The starting design was a 64-residue minibinder against a YceI family protein from Actinomycetota. Nothing was measured experimentally; all structures and binding effects were computational predictions.

Target sequence: MSIEAGTHKLGPSNGSLQVKTGKEGAAAKMGHNLVLGVNSWEATVEGGDSPSISLTADPESVEVISGEGGAKPLSDKDKGEIKKSITKKVLGGSQITFRSTSVEDNGAQMLAKGDLSIAGKSNSVSVPLSVSGGKISGSLSLSQKDFAIKQFSTMMGALKVSDQVEVVFEGQV

Starting design: QITLAEEDEYFELFYASRRRAAGLGEDEVSESFPEAVVEAFIEFIESSSDDELEEFAERARRAQ

Computed backbone of the complex, before any changes:
Amino acid sequence: MSIEAGTHKLGPSNGSLQVKTGKEGAAAKMGHNLVLGVNSWEATVEGGDSPSISLTADPESVEVISGEGGAKPLSDKDKGEIKKSITKKVLGGSQITFRSTSVEDNGAQMLAKGDLSIAGKSNSVSVPLSVSGGKISGSLSLSQKDFAIKQFSTMMGALKVSDQVEVVFEGQV
Amino acid sequence: QITLAEEDEYFELFYASRRRAAGLGEDEVSESFPEAVVEAFIEFIESSSDDELEEFAERARRAQ
């Protein structure tokens, strides 16, 4: 499988970028598993013989799409407060970026390796990609600790957002 | 329906009430005390109406 030659511009109009968070702790029953959407982002995907991927995303554009679990459903007011916490306390003002260092076809999948920057801290990551029918997709499990992001905690430490979060990406190429 | 911010406040009030009922100062709680209180709080939330929760909170605030 391979990415069609040429430059492909991706964003919310022809793709999606989401973050899925978990919950843990003695009071995990009270917490919610969240699906967050990133509503302002742009990716440039180069296809052909020397494929590459770069992405930028605005941390202020994170919104809560849904929450599962908890003693009660999330209200719109709850979603607003969660957004403020994420953008002000967790992510800060630094732009989110990914820059590939290699994109290789290993037969079953493509593998994008590169530098991911979140909250002003960069780490090397590997993202398995599926490319089929003009669609590119992938997911990546991240440790918030690797980016010096402390787990969000409430109820005197009895309820935390899990350290591992899943980033899910797809777009049309 | 109570918000997440209200739940957090109610837990703090509930925790302080349980600590005082046990005769404990803030420095005297064991590491397991918060977890034990969590179980009681979950049961309290699940068995109470929104009105009952607010009545509890009002009483607990006045007891401070």

The binder met the target mainly through its first two helices. On helix 1, L4 lay against target L74 and D78 and made a backbone hydrogen bond to D78. Binder D8 hydrogen-bonded to the backbone of target M155, while binder F11 covered target M155 and M156, and binder Y15 also met that M156.

On helix 2, V38 sat against target A26 and A27, F41 against target M155, and I42 and I45 against target M30, while binder E46 formed a salt bridge with target K29. Target K72 touched the binder's N-terminal Q1 and I2 and formed a salt bridge with D50 on binder helix 3.

## Step 1: E35->Y

Under the E35->Y variant, interaction with the target was predicted to be disfavoured. The glutamate on binder helix 2 had only grazed target A26, and the tyrosine variant could not be placed reliably. So marginal a contact did not explain the loss. The starting design remained the running best.

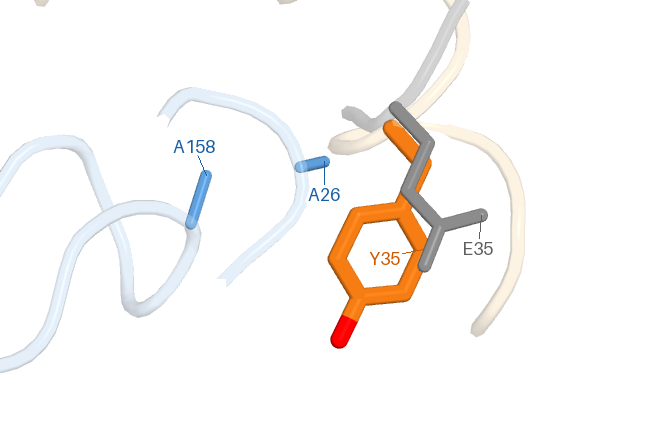
Binder change E35->Y near target A26 and A158, with the old side chain in gray, the new one in orange and target residues in blue. Only one of the repeated predictions is pictured each time, with dashes for its possible hydrogen bonds; some don't hold up in repeat predictions, and the text doesn't count them.

## Step 2: F11->Y/E35->Q/F41->S

Computed against the running best, F11->Y/E35->Q/F41->S was strongly negative for binding. Binder F11 and F41 had both rested on target M155, and no dependable complex emerged afterwards. Adding a hydroxyl to one ring and replacing the other with a small polar group plausibly spoiled this nonpolar surface, though the three changes could not be separated. None was kept.

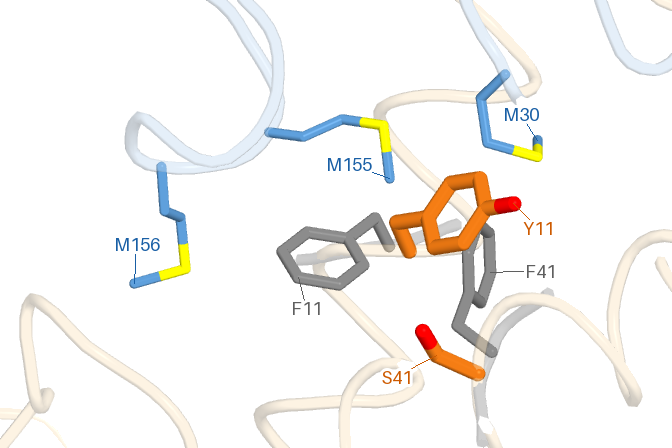
Binder F11->Y/F41->S, laid onto the earlier design's pose, with target M30, M155 and M156.

## Step 3: L4->F

The L4->F variant was predicted to bind less tightly than the running best and was dropped. Leucine, at the start of binder helix 1, had fitted against target L74 and D78. With phenylalanine the binder's position became uncertain, suggesting that a larger, rigid ring suited this site poorly despite being hydrophobic.

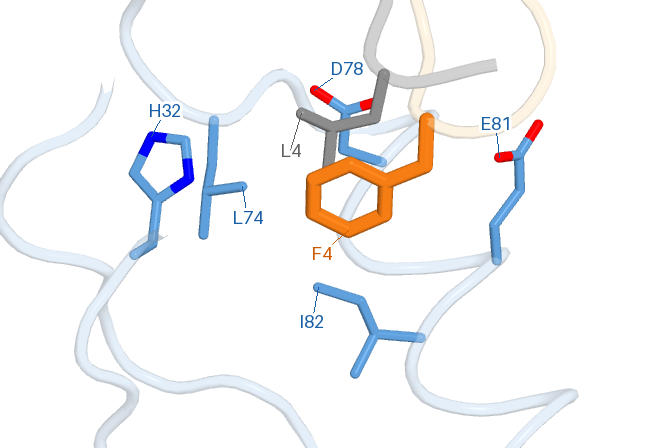
Binder L4->F among target H32, L74, D78, E81 and I82.

## Step 4: L4->F/D8->N/E46->D

With L4->F/D8->N/E46->D, the modelled interaction was disfavoured, and the running best stood. Asparagine removed the charge from the binder side chain bonded to the target M155 backbone, and aspartate shortened the one reaching target K29. No trustworthy arrangement showed whether those bonds survived. Since L4->F had already lost alone, little could be inferred about the other changes.

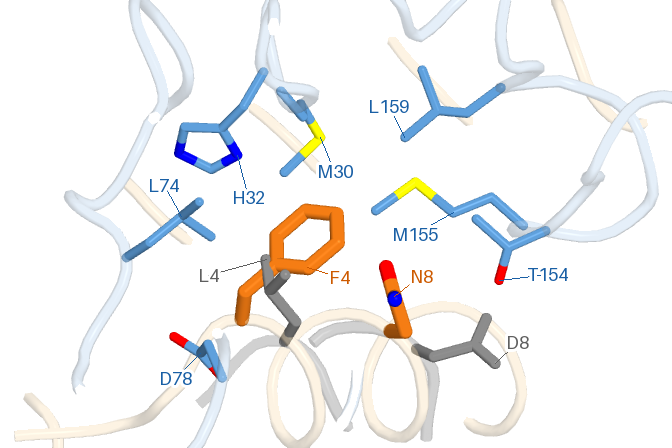
Binder L4->F/D8->N with target residues including L74, D78, T154 and M155.

## Step 5: Q1->M/I2->M/L4->R

The computed outcome of Q1->M/I2->M/L4->R was negative for binding, and the changes were discarded. Binder Q1 and I2 had lain along target K72, but the variant's contacts were unresolved. Arginine might in principle have paired with target D78, yet it also brought charge to a position facing nonpolar target L74. No single change could be blamed.

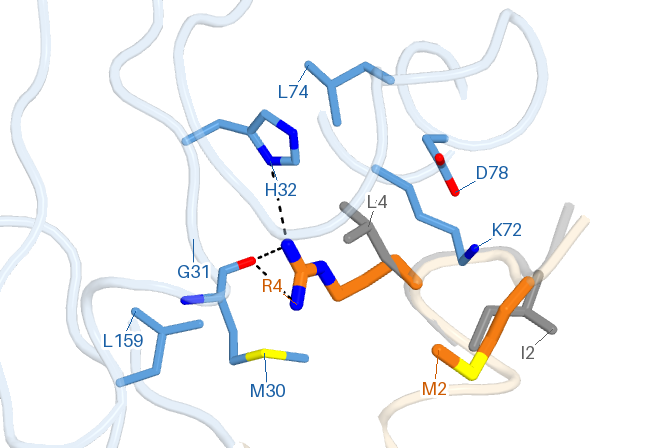
Binder I2->M/L4->R with target residues including H32, K72, L74 and D78.

## Step 6: P34->F

The complex between the target and the P34->F variant was predicted to be tighter than that of the running best. Proline, early in binder helix 2, had made no lasting contact, whereas phenylalanine reached target M156 and A158. Binder F41 also gained contact with target M30. The ring probably helped by extending the nonpolar cover over the target's methionine loop. This variant became the running best.

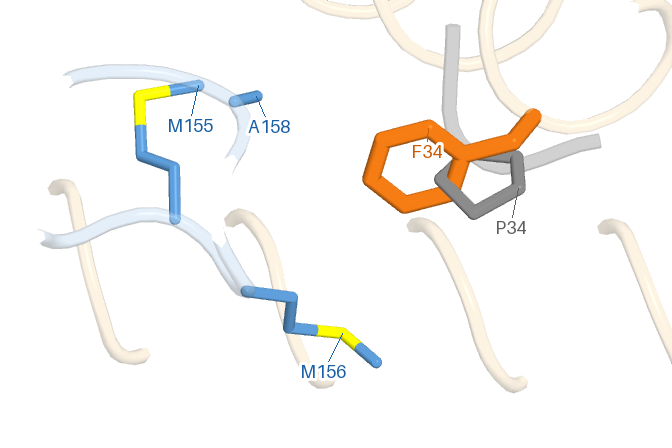
Binder P34->F beside target M155, M156 and A158.

## Step 7: E7->L/F34->H/V38->L

Under E7->L/F34->H/V38->L, interaction was predicted to be strongly disfavoured, and the binder had no reliable placement. Binder E7 had only brushed target M30 and A71. Histidine made the ring facing target M156 and A158 more polar, and leucine at binder position 38 may have crowded target A26 and A27. Neither explanation was tested alone, and the running best was retained.

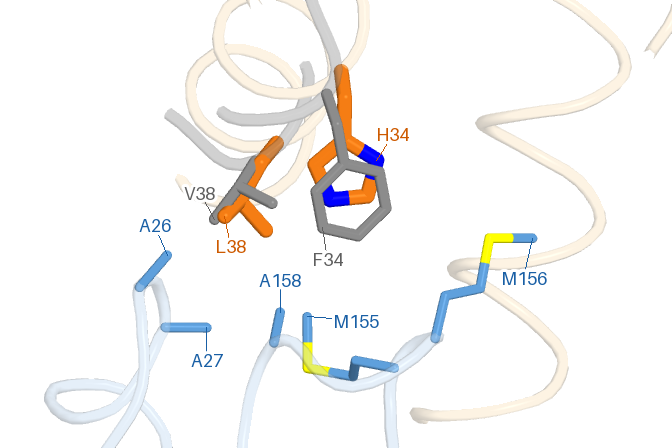
Binder F34->H/V38->L with target A26, A27, M155, M156 and A158.

## Step 8: E12->K/Y15->F/I45->V

Computed against the running best, E12->K/Y15->F/I45->V was positive for binding. The partners stayed the same: binder positions 12 and 15 lay against target M156 before and after, and position 45 against target M30. The contacts therefore did not explain the gain. Losing the tyrosine hydroxyl may have suited the methionine, but the charge reversal or the smaller valine could equally have mattered. All three were carried forward alongside F34.

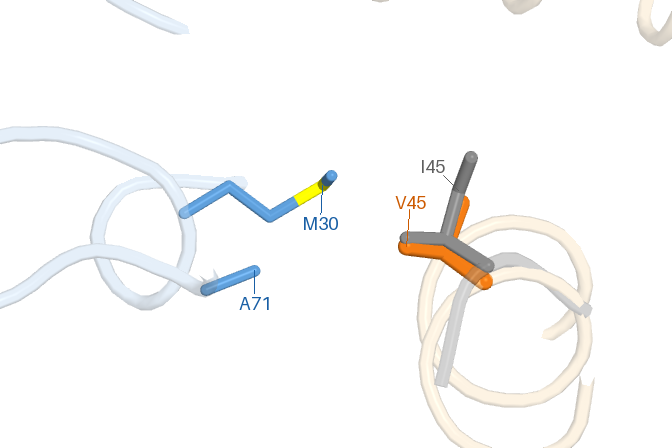
Binder I45->V next to target M30 and A71.

## Step 9: E7->Q

The E7->Q variant was expected to bind more tightly than the running best. Glutamate on binder helix 1 had barely reached target M30 and A71, while glutamine settled against target M30 and M155. The two side chains are similar in size, so the likely advantage was that a neutral amide costs less to bury beside methionines than a short-reaching charge does. Q7 joined the running best.

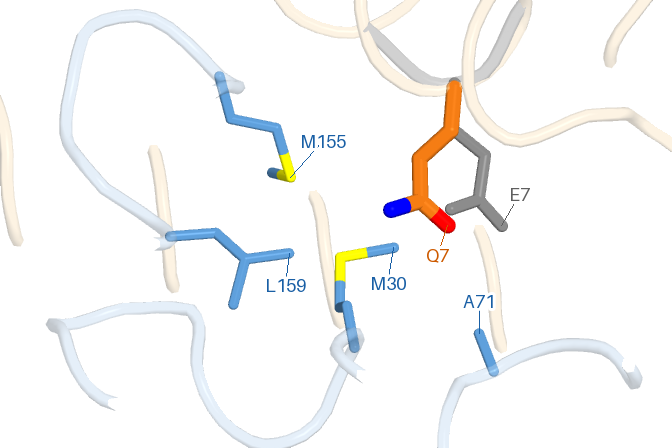
Binder E7->Q among target M30, A71, M155 and L159.

## Step 10: L4->I/Q7->Y/F41->L

With L4->I/Q7->Y/F41->L, the predicted interaction was heavily disfavoured, and nothing was kept. Binder Q7 and F41 had shared target M30 and M155, and binder L4 had met target L74 and D78. The variant gave no convincing complex. Reshaping these side chains together may have disturbed a close fit, but their separate costs were unknown.

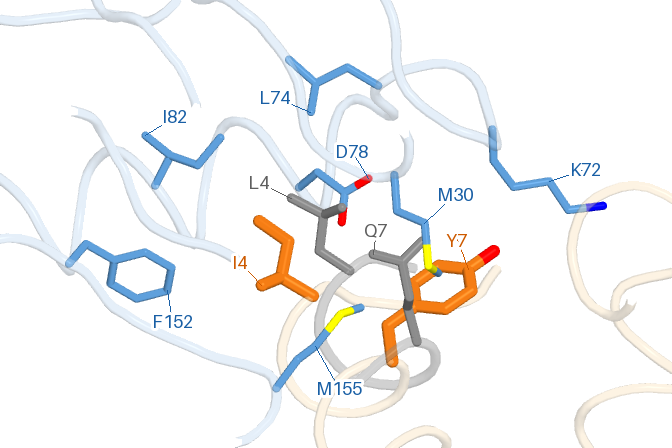
Binder L4->I/Q7->Y with target residues including M30, L74, D78 and M155.

## Step 11: T3->Q

The computed effect of T3->Q was negative for binding. Threonine, in the binder loop just before helix 1, had lightly touched target K77 and D78. Glutamine formed a hydrogen bond to target S75, so the contacts gave no clear reason for the decline. The running best kept threonine.

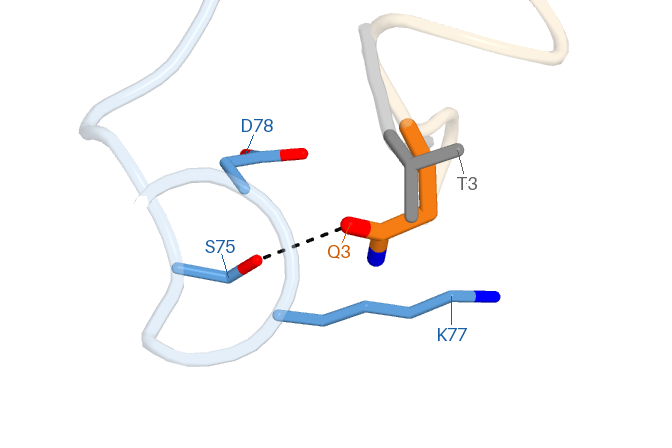
Binder T3->Q near target S75, K77 and D78.

## Step 12: L4->H

The L4->H variant was modelled as binding less tightly than the running best and was set aside. Histidine preserved the contact and backbone hydrogen bond with target D78 and added a hydrogen bond to target H32, but lost target L74. The new polar bond apparently did not make up for leucine's nonpolar fit.

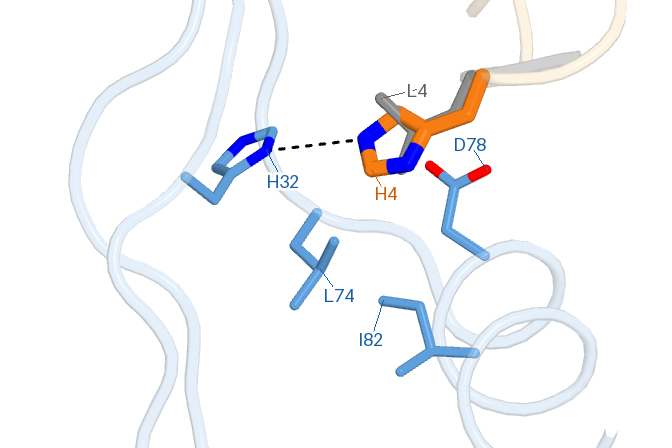
Binder L4->H among target H32, L74, D78 and I82.

## Step 13: L4->I/F41->D/E46->R

Under L4->I/F41->D/E46->R, interaction was computed to be strongly disfavoured. Isoleucine retained leucine's contacts and added target H32, but aspartate lost hold of target M30 and M155. Arginine gave up the salt bridge and merely skimmed the like-charged target K29, along with G70 and A71. Elsewhere, binder I42 gained target A27 and binder Q7 lost target M155. The uncovered methionines and broken charge pair were plausible causes, though neither was isolated. The variant was dropped.

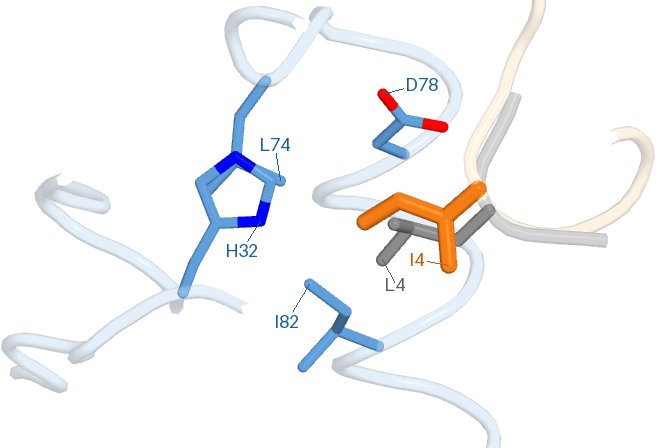
Binder L4->I among target H32, L74, D78 and I82.

## Step 14: E39->M

Computed against the running best, E39->M was roughly flat for binding. Neither glutamate nor methionine at this position on binder helix 2 engaged the target consistently, so the added hydrophobic surface seemed to have nothing to cover. The change was not adopted.

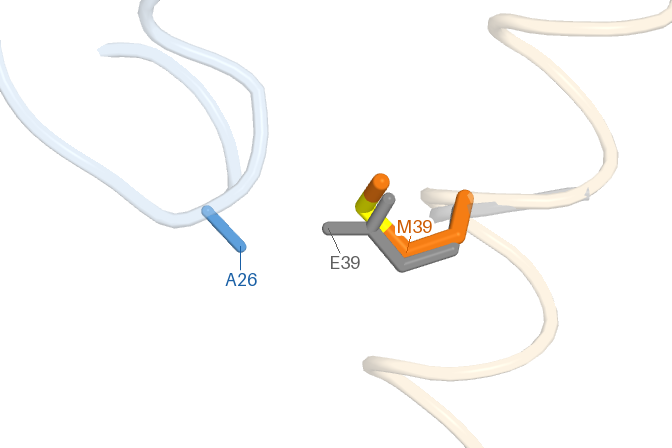
Binder E39->M with target A26.

## Step 15: T3->A

The T3->A variant was predicted to bind far less tightly than the running best. Alanine still grazed target D78 and lost only a faint touch on target K77, too little to explain the drop. Threonine just ahead of a helix often caps it through its hydroxyl. Such a role would fit the losses with both alanine and glutamine, although it remained an inference. Binder T3 stayed.

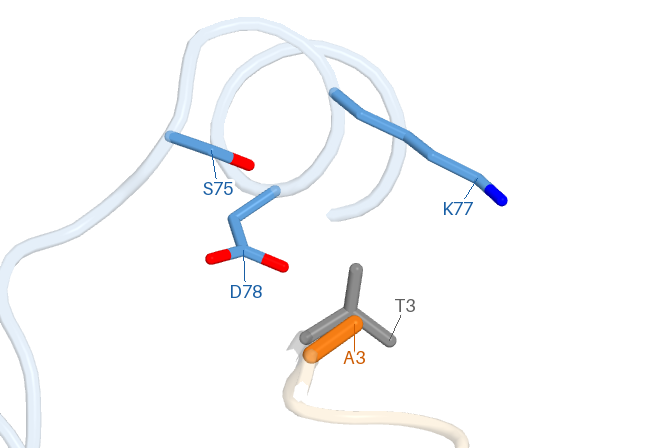
Binder T3->A near target S75, K77 and D78.

## Step 16: F15->K

With F15->K, the modelled interaction was disfavoured. Both residues reached target M156 from binder helix 1, so the difference probably lay in the quality of the contact. An aromatic face offers methionine a broader nonpolar surface than a flexible, charged lysine does. Phenylalanine was retained.

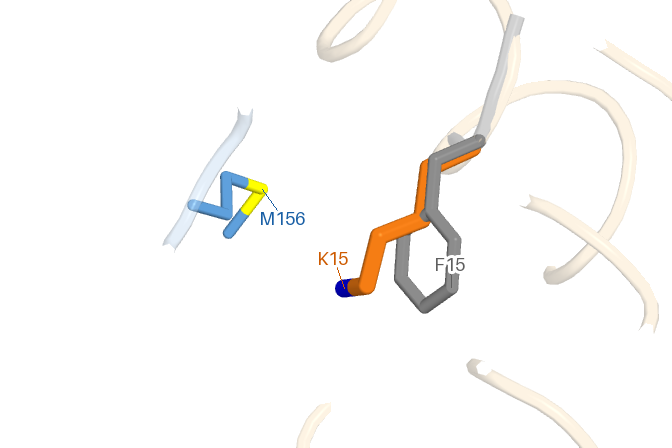
Binder F15->K beside target M156.

## Step 17: Q7->T

The computed outcome of Q7->T was negative for binding relative to the running best. Glutamine had rested against target M30 and M155, and threonine only just reached them. The shorter, branched side chain appeared unable to span the gap, so neutrality alone was not enough. The change was discarded.

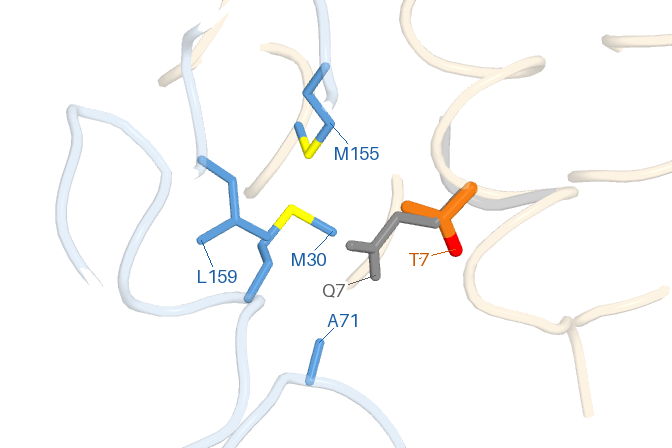
Binder Q7->T among target M30, A71, M155 and L159.

## Step 18: V38->D

The complex with the V38->D variant was predicted to be much weaker than that of the running best. Valine had covered target A26 and A27; aspartate held only A26, while binder I42 picked up target A27. Alanine side chains offer a carboxylate no compensation for lost water, which probably accounted for the penalty. Valine stayed.

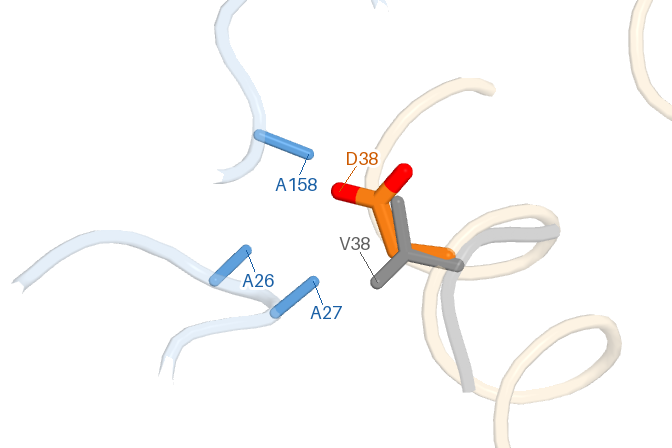
Binder V38->D with target A26, A27 and A158.

## Step 19: Q7->R

Under Q7->R, interaction with the target was predicted to be essentially unaffected. Arginine kept contact with target M30 and M155 and hydrogen-bonded to the M30 backbone. Binder L4 gained target I82, and binder V38 gained target A158. The long side chain may have supplied the necessary reach while the cost of partly burying its charge offset the additions. The running best kept glutamine.

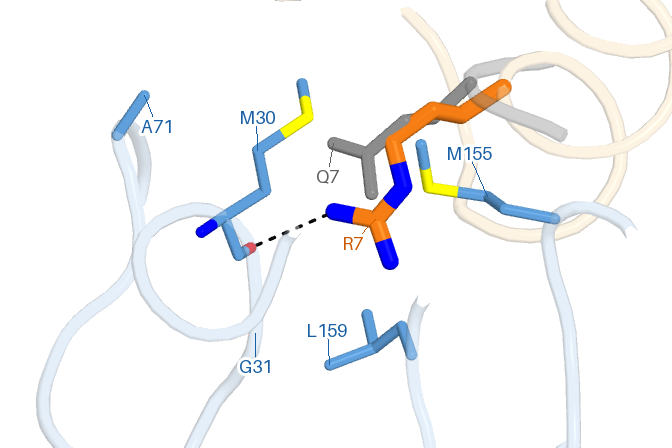
Binder Q7->R among target M30, G31, A71, M155 and L159.

## The final design and what the target favoured

The overall best was the design from step 9, carrying E7->Q/E12->K/Y15->F/P34->F/I45->V. It was predicted to bind far better than the start, and its interface was modelled with confidence.

Final design: QITLAEQDEYFKLFFASRRRAAGLGEDEVSESFFEAVVEAFIEFVESSSDDELEEFAERARRAQ

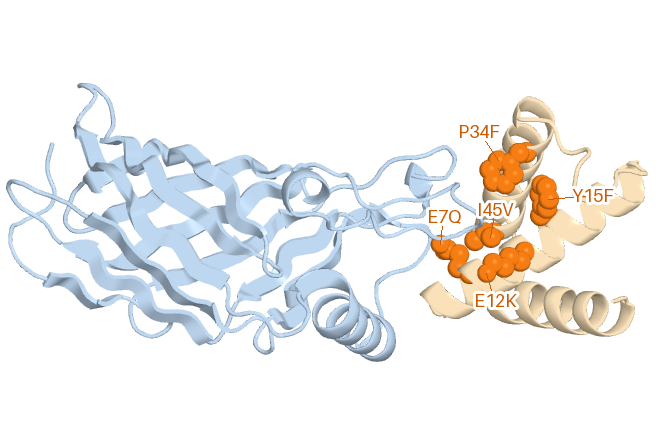
The whole final complex, with the target in pale blue, the binder in pale orange and side chains that differ from the start as orange spheres.

The predictions favoured a largely nonpolar binder face around target M30, M155 and M156. Phenylalanines at binder positions 11, 15, 34 and 41 covered these methionines, supported by binder K12, I42 and V45. Single changes backed the rings at 15 and 34, while evidence at 11 and 41 came only from combinations. Binder position 38 suited a small hydrophobic residue against target A26 and A27. Position 7 favoured reach without negative charge, with glutamine and arginine doing about equally well.

At the binder's N-terminal end, the predictions preferred leucine at position 4, against target L74 and D78, and threonine just before it. Polar contacts completed the final interface: binder Q1 bonded to the target P73 backbone, binder D8 to target T154 and the M155 backbone, and binder E46 paired with target K29.

The predictions argued against aspartate at binder position 38, lysine at 15, threonine at 7, rings at 4 and replacing T3, and less directly against small polar residues at 41. New hydrogen bonds alone did not improve predicted binding, and added hydrophobic surface helped at position 34, where it met the target, but not at 39, where it did not.